The target, a DUF5753 domain-containing protein from Pseudomonadota: MIGELEAGRERLLSAPASRRLLSLLRQRLQSITRNIYIVRHIPEQYEELYDILVDGTTIVYVELPRDASSTEIVFEKSSVKEYLDAHRRMTKPDRRKLELALELAQQ

The starting binder, a nanobody numbered sequentially along its chain: QVQLQESGGGLVQPGGSLRLSCTASESNVDVYLTGWYRQISGKERELVARIRSEDGRTDYSDSVKGRFTITRDNTKNTVYLQMNSLKRGDTAVYYCNARLLIKGLPHRIWGQGTQVTVSS

In silico complex, binder last:
Amino acid sequence: MIGELEAGRERLLSAPASRRLLSLLRQRLQSITRNIYIVRHIPEQYEELYDILVDGTTIVYVELPRDASSTEIVFEKSSVKEYLDAHRRMTKPDRRKLELALELAQQ
Amino acid sequence: QVQLQESGGGLVQPGGSLRLSCTASESNVDVYLTGWYRQISGKERELVARIRSEDGRTDYSDSVKGRFTITRDNTKNTVYLQMNSLKRGDTAVYYCNARLLIKGLPHRIWGQGTQVTVSS
């Protein structure tokens, strides 16, 4: 699971397939560091849904349409505390992944 | 707390029609996308149709295009799925799903599901 989080970060930061997501994050957050982890990813029929831990303190929710011409992007920020309060019923694997990402972010 | 109530399922013969309804329990929440998914026995849940609250734009899976129509009645806080020309392959549990923001936080909420059975 730690290797999954680190591999996902490297794909986000360097893979061509993640270029649109990375560009959106840079635009909306002004800058990003390597302290970034995808903690949840749901591939929907027409868009990708992401929960992303940024700087160990912020969860960014993104809905990114696969159609690059679409304007239906959702981008919302919350604190880790607010995210946990809103997701009390998350699965055990999802909670463990978030907890590991939080620990990695503190290194 | 927002809940979704589905209704309208049942047993119908091939070629028949059904209308599903999905009603949200609260009208003052920011629901931005409502859709119907279905789970055919032994398969993963799949998108059937959805409608955006802002502009009424719809999306349909290829398997239902031309046979199913999704509509929204904002005065009743209800989304309908009109299912025409039903086939045996449409047999599934149909789930309503809503995406909404509560105090700026995203939520995805599922209904309990309603059985649709197409059988001769």
């Amino acid at each position: 699971m730690i290797g999954e989080l680190e591999a996902g970060r490297e794909r986000l930061l360097s893979a061509p397939a993640s270029r649109r997501l990375l560009s959106l994050l840079r635009q909306r957050l002004q800058s990003i560091t390597r302290n970034i982890y995808i903690v949840r990813h749901i591939p929907e029929q027409y868009e990708e849904l992401y929960d992303i831990l940024v700087d160990g303190t912020t969860i960014v929710y993104v809905e990114l349409p696969r159609d690059a011409s679409s304007t239906e992007i959702v981008f919302e920020k919350s604190s880790v505390k607010e995210y946990l309060d809103a997701h009390r019923r998350m699965t055990k694997p999802d909670r463990r992944k978030l907890e590991l990402a939080l620990e990695l972010a503190q290194q | 707390q927002v809940q979704l109530q589905e209704s309208g399922g049942g047993l119908v013969q091939p070629g028949g029609s059904l209308r599903l309804s999905c009603t949200a329990s609260e009208s003052n929440v920011d629901v931005y996308l409502t859709g119907w998914y279905r789970q055919i026995s032994g398969k993963e849940r799949e998108l059937v149709a959805r409608i955006r609250s802002e502009d009424g734009r719809t999306d349909y899976s290829d398997s239902v295009k031309g046979r199913f129509t999704i509509t929204r009645d904002n005065t009743k806080n209800t989304v309908y799925l009109q299912m025409n020309s039903l086939k045996r392959g449409d047999t599934a549990v149909y789930y309503c799903n809503a995406r909404l923001l509560i105090k700026g936080l995203p939520h995805r909420i599922w209904g309990q599901g309603t059985q649709v059975t197409v059988s001769s």

The site is largely acidic. Target strands supply Glu47, Glu63 and Glu76 alongside Leu49 and Tyr61, loops add Glu44, Tyr46 and Glu72, and a helix presents Glu82, Tyr83 and Ala86. All structures and outcomes here are computed, not measured. Each variant is built on the incumbent, the best design so far, and compared with it.

Which direction does binding move with R52N/R99A? Prediction: sharply downward. In the binder, CDR2's Arg52 pairs with target Glu72, while CDR3's Arg99 forms salt bridges with Glu44, Glu47 and Glu63. Both replacements are short and neutral, probably leaving those acids without adequate partners, and no reliable pose emerges.

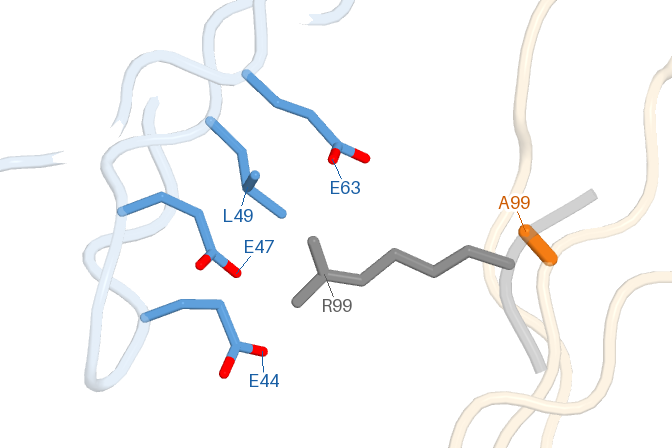
R99A laid onto the incumbent's pose near Glu44, Glu47 and Glu63, with the old side chain gray, the new one orange and target residues blue. Throughout, dashed lines are the polar contacts of just the one model drawn; the text goes by what most predictions agree on, which may be fewer bonds.

Would R50M/D59A disrupt binding? Prediction: yes, severely. These CDR2 residues both rest against target Tyr46, and Arg50 also pairs with Glu47. Methionine offers length without charge and alanine offers little surface, so either could explain why the variant cannot be placed with confidence.

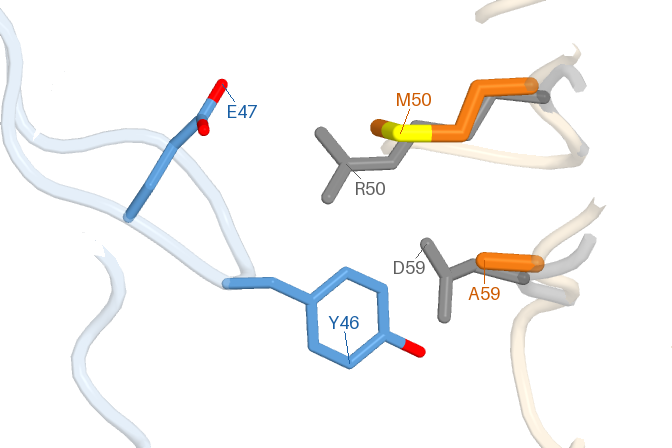
R50M/D59A beside target Tyr46 and Glu47.

True or false: with Y32H/L105I/P106A, the nanobody no longer matches the incumbent. Prediction: true, it binds far less well. Tyr32 in CDR1 hydrogen-bonds to target Glu63, but histidine makes no lasting contact. The pose shifts: binder residue 105 leaves Glu82 and Ala86 for Ser78, and Ala106 only grazes Tyr61, where proline had packed.

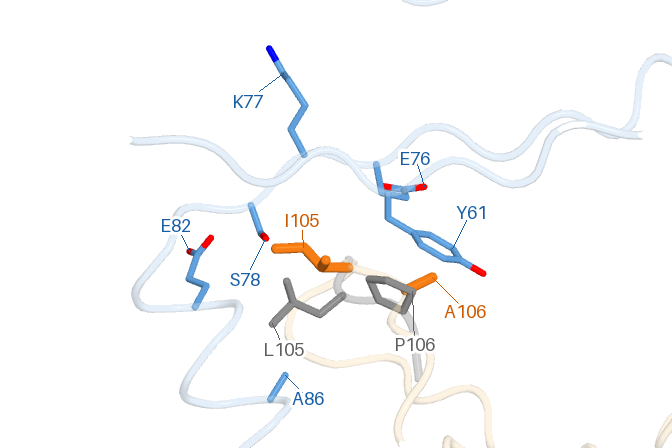
L105I/P106A among target Tyr61, Ser78, Glu82 and Ala86.

In short, what is the expected effect of D59Y/P106V? Prediction: weaker binding. Valine keeps proline's contact with target Tyr61, while the new tyrosine leaves Tyr46 to hydrogen-bond with Glu72. The binder's Arg50 and Tyr60 also lose touch with Tyr46, and Tyr37 stops packing against Glu44. The new contacts apparently fail to repay this loosening along the target loop.

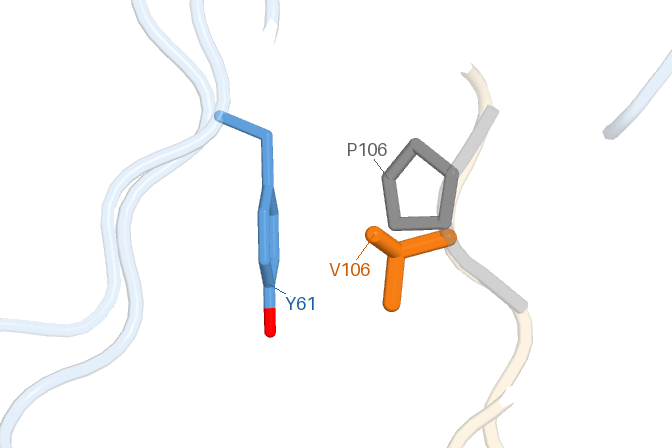
P106V next to target Tyr61.

Is R50K/R57Y worse at binding than the incumbent? Prediction: yes, much worse, with no dependable pose. These CDR2 arginines pair with target Glu47 and Glu72, respectively. Lysine keeps the charge but lacks arginine's broad hydrogen-bonding tip, and tyrosine is neutral. Either loss could matter.

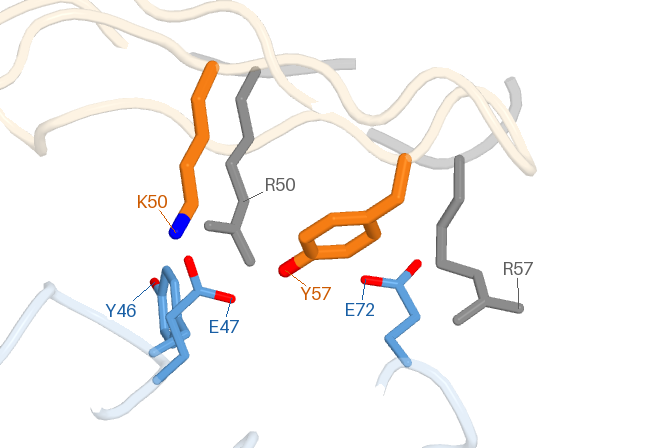
R50K/R57Y with target Tyr46, Glu47 and Glu72.

After Y32W/R57M/R99N, how well does the nanobody bind? Prediction: probably far less well. Tryptophan lacks the hydroxyl that tyrosine can offer target Glu63, and the other replacements remove the charges of Arg57 and Arg99 from an acidic surface. The model finds no convincing arrangement, and the blame cannot be divided.

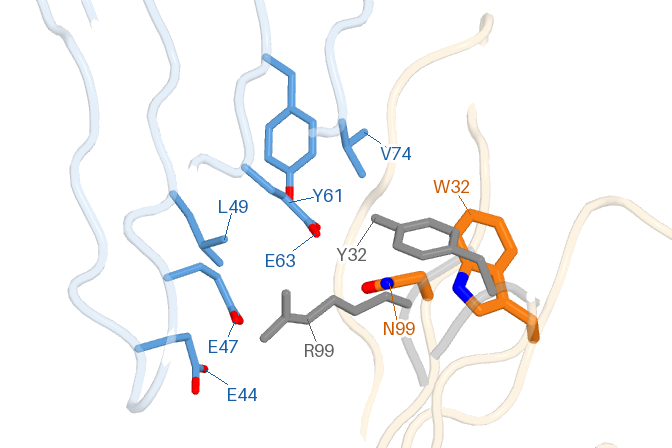
Y32W/R99N laid onto the incumbent's pose near target Glu44, Glu47 and Glu63.

Which way does binding move with R50P/P106A? Prediction: steeply downward, leaving the pose uncertain. Proline cannot reproduce Arg50's salt bridge to target Glu47 and may distort the binder's strand. Alanine at 106 also trims the ring that sits against Tyr61.

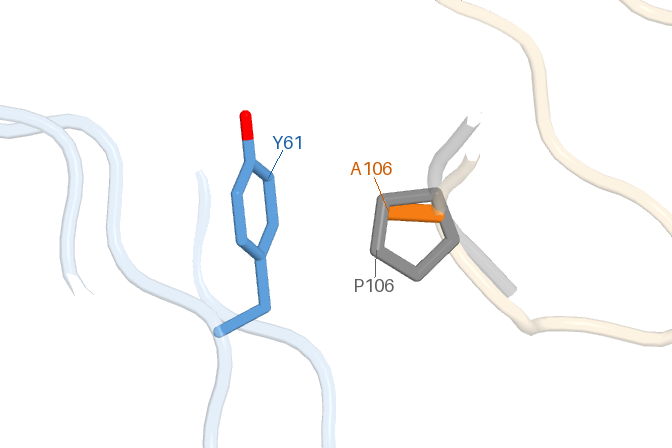
P106A beside target Tyr61.

Would Y32F/R57P disrupt binding? Prediction: yes, badly enough that no trustworthy pose remains. Phenylalanine keeps the ring but cannot hydrogen-bond to target Glu63. Proline removes Arg57's salt bridge to Glu72 and constrains the CDR2 backbone, so the missing hydroxyl is only one suspect.

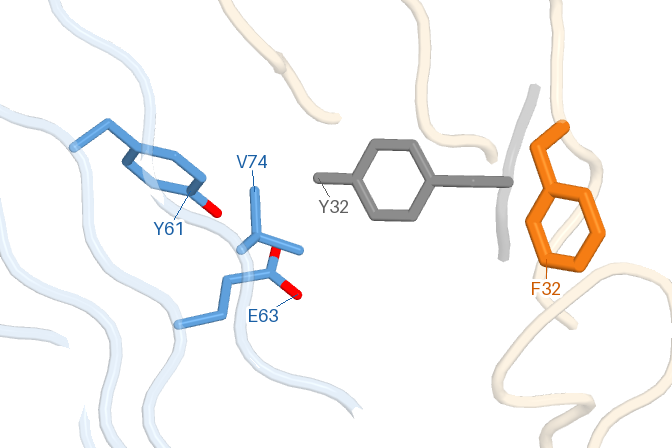
Y32F laid onto the incumbent's pose near target Tyr61, Glu63 and Val74.

True or false: with L105I/P106A, the nanobody no longer matches the incumbent. Prediction: false, it binds better, and this variant becomes the incumbent. Ile105 keeps leucine's contacts with target Glu82 and Ala86 and adds Ser78, while Ala106 still meets Tyr61. Isoleucine's branching may fit better here, or losing proline may let CDR3 settle. The same pair fared much worse with Y32H, which points to the histidine as that variant's problem.

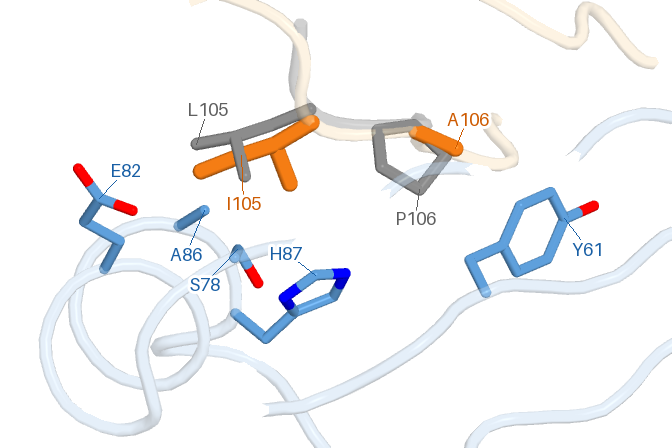
L105I/P106A against target Tyr61, Ser78, Glu82 and Ala86.

What effect should we expect from Y32H/D55S? Prediction: greatly diminished binding, without a credible pose. Serine removes a CDR2 negative charge close to target Glu72, which ought to help. Histidine, however, is shorter than tyrosine and may again fall short of Glu63.

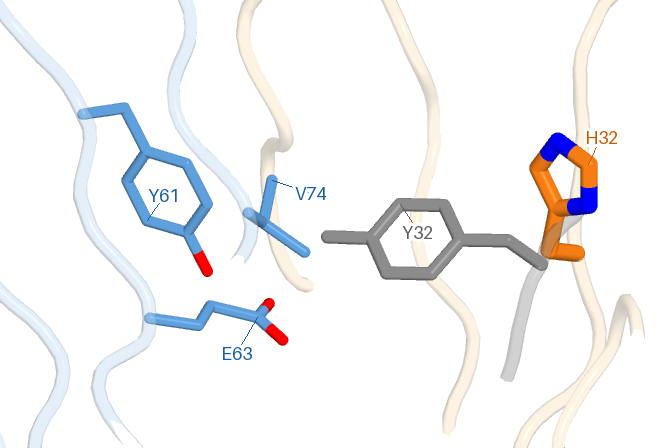
Y32H laid onto the incumbent's pose near target Tyr61, Glu63 and Val74.

Is R52K/R99I worse at binding than the incumbent? Prediction: yes, by a wide margin, and its placement is unresolved. Lysine could in principle still pair with target Glu72. Isoleucine might preserve Arg99's packing against Leu49, but it offers nothing to the surrounding glutamates, making it the likelier cause.

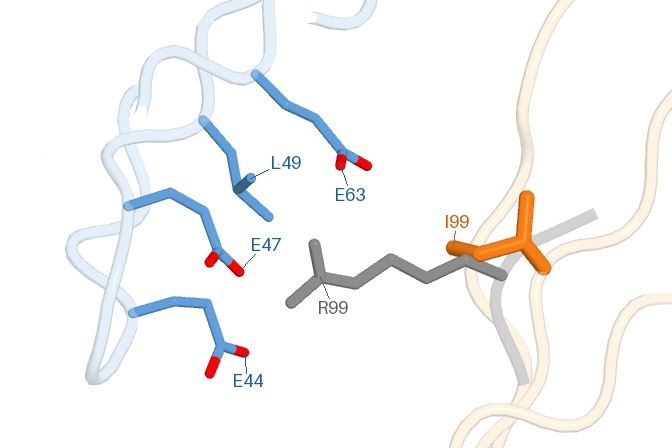
R99I laid onto the incumbent's pose among target Glu44, Glu47, Leu49 and Glu63.

After D30N/D55S/L101I, how well does the nanobody bind? Prediction: probably better, so all three replacements carry forward. Residue 30 in CDR1 has no stable target contact before or after. Ser55 ends the close approach of like charges at target Glu72, and CDR3's Ile101 packs against Glu76 as leucine did. Binder Ile105 gains Tyr83, while His107 loses Ala86. Shedding negative charge plausibly suits this site, though no single replacement can claim the gain.

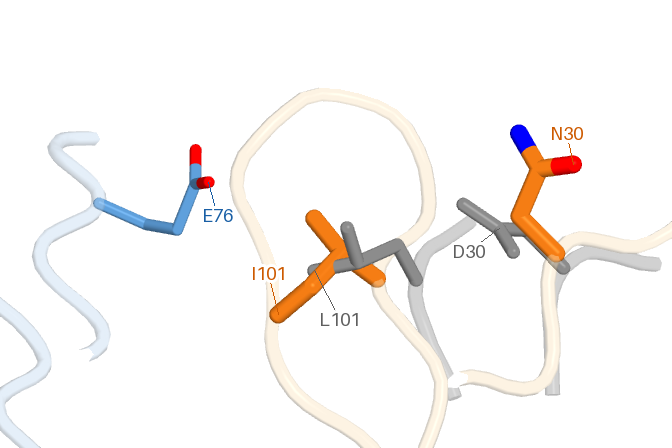
L101I/D30N, with target Glu76.

Which direction does binding move with R52T/R99H? Prediction: far downward. Threonine is too short and uncharged to replace Arg52 at target Glu72. Histidine is mostly neutral and lacks Arg99's reach toward Glu44, Glu47 and Glu63. Once more, changing both arginines leaves no reliable pose.

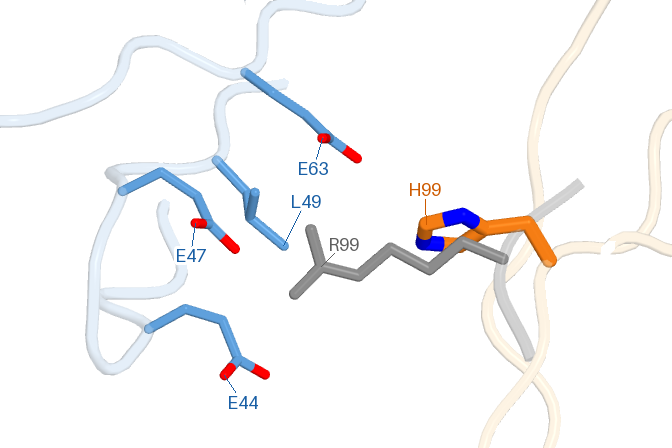
R99H laid onto the incumbent's pose among target Glu44, Glu47 and Glu63.

Would R57Y/I105L disrupt binding? Prediction: yes, it weakens. Tyr57 still lies against target Glu72 but cannot keep arginine's salt bridge. Leu105 holds Ser78, Glu82 and Tyr83 while losing Ala86. A new backbone hydrogen bond from binder Lys103 to Ser78 seems insufficient to compensate.

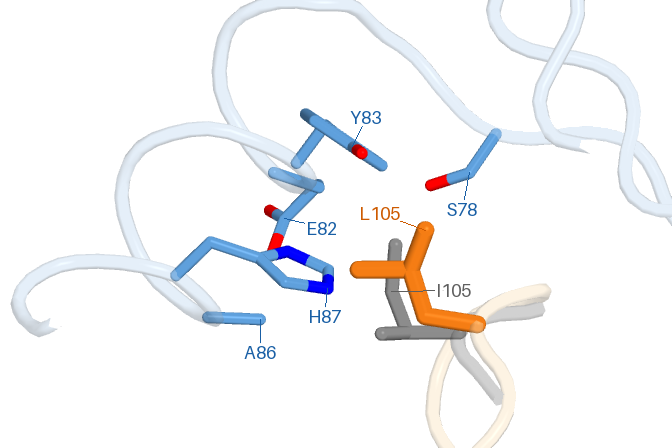
I105L beside target Ser78, Glu82, Tyr83 and Ala86.

True or false: with R52I/G104V, the nanobody no longer matches the incumbent. Prediction: true, it binds much less well, and the model cannot settle on a pose. Isoleucine removes Arg52's pairing with target Glu72. Gly104 only brushes Glu76, Lys77 and Ser78, but a branched valine could crowd them or strain the CDR3 loop.

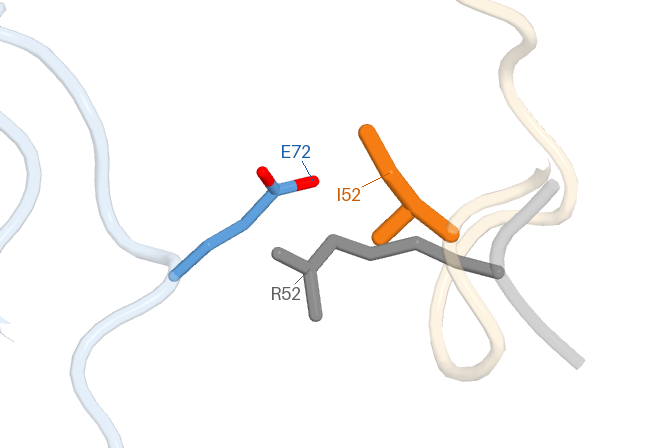
R52I laid onto the incumbent's pose near target Glu72.

Briefly, what is the expected effect of Y32H/R52K/I101S? Prediction: a large loss of binding, with the pose in doubt. Histidine again replaces the tyrosine that bonds to target Glu63. Lysine alters the charged group facing Glu72, and serine removes most of Ile101's surface against Glu76, either of which could add to the damage.

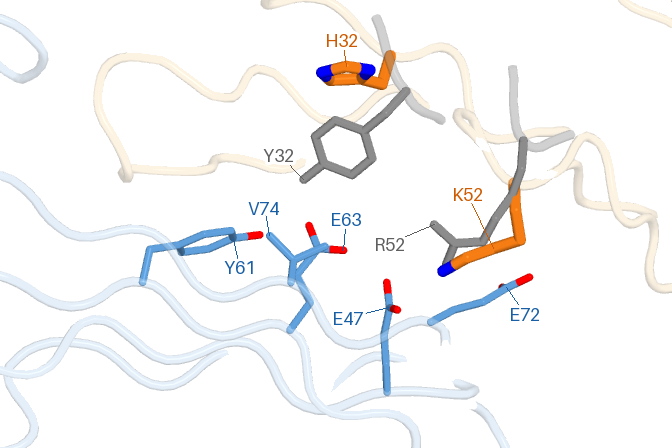
R52K/Y32H near target Tyr61, Glu63 and Glu72.

Is G104S/I105L worse at binding than the incumbent? Prediction: no, it is roughly equivalent, and the incumbent stays. Serine, like glycine, skims target Glu76, Lys77 and Ser78. Leu105 keeps Ser78 and Glu82 but gives up Tyr83 and Ala86 at little apparent cost. This suggests that R57Y drove the decline in R57Y/I105L, unless serine is compensating here.

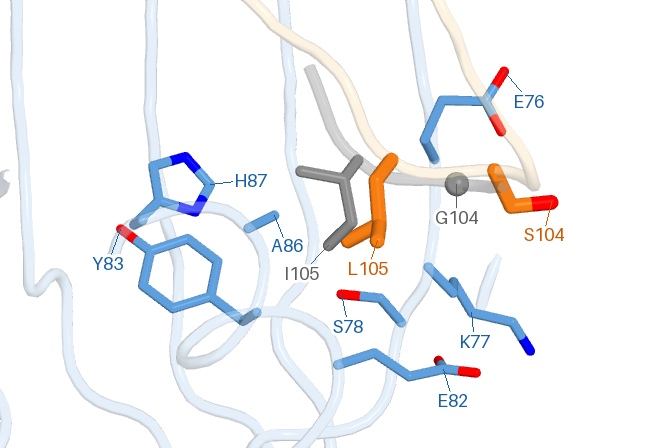
G104S/I105L along target Glu76, Lys77, Ser78 and Glu82.

After D59P/I101T/I105S, how well does the nanobody bind? Prediction: probably far less well, with no secure placement. Proline may distort the backbone where Asp59 meets target Tyr46. Threonine and serine put smaller, polar groups where isoleucines packed against Glu76 and the helix, so several contacts are at risk together.

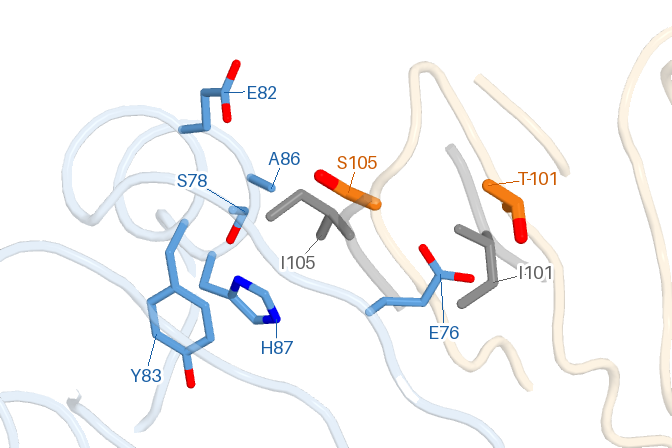
I101T/I105S laid onto the incumbent's pose near target Glu76, Glu82, Tyr83 and Ala86.

The best design overall carries D30N/D55S/L101I/L105I/P106A: QVQLQESGGGLVQPGGSLRLSCTASESNVNVYLTGWYRQISGKERELVARIRSESGRTDYSDSVKGRFTITRDNTKNTVYLQMNSLKRGDTAVYYCNARLIIKGIAHRIWGQGTQVTVSS

Its modelled interface is confident, and it is predicted to bind far better than the starting nanobody.

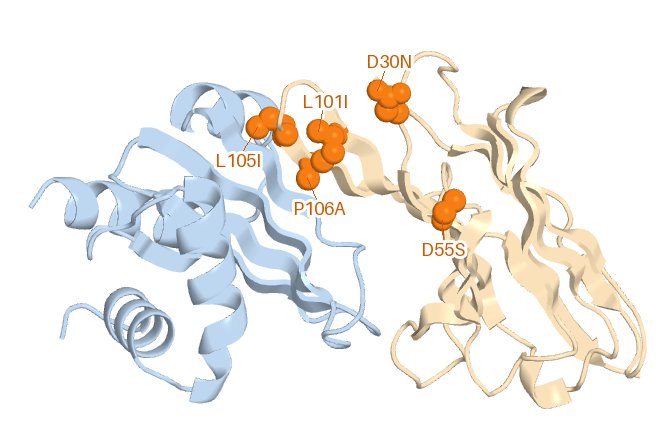
The final complex, with the target pale blue, the binder pale orange and the changed side chains as orange spheres.

What does this target want? The predictions favor long, positively charged side chains facing its glutamates: binder Arg99 at Glu44, Glu47 and Glu63, Arg50 at Glu47, and Arg52 and Arg57 at Glu72. Every variant replacing one of these scores below its incumbent, though always with other replacements present. Tyrosine is favored at 32 for its hydrogen bond to Glu63. Binder Tyr37, Leu47, Asp59 and Arg108 complete the hold on the loop from Glu44 to Tyr46.

In CDR3, the predictions favor isoleucine at 101 against Glu76, isoleucine or leucine at 105 against Ser78 and the helix, alanine at 106 against Tyr61, and glycine or serine at 104. They lean against an acid at 55 near Glu72, prolines at 50, 57 or 59, small polar residues at 101 and 105, and trading away the arginines, even for lysine.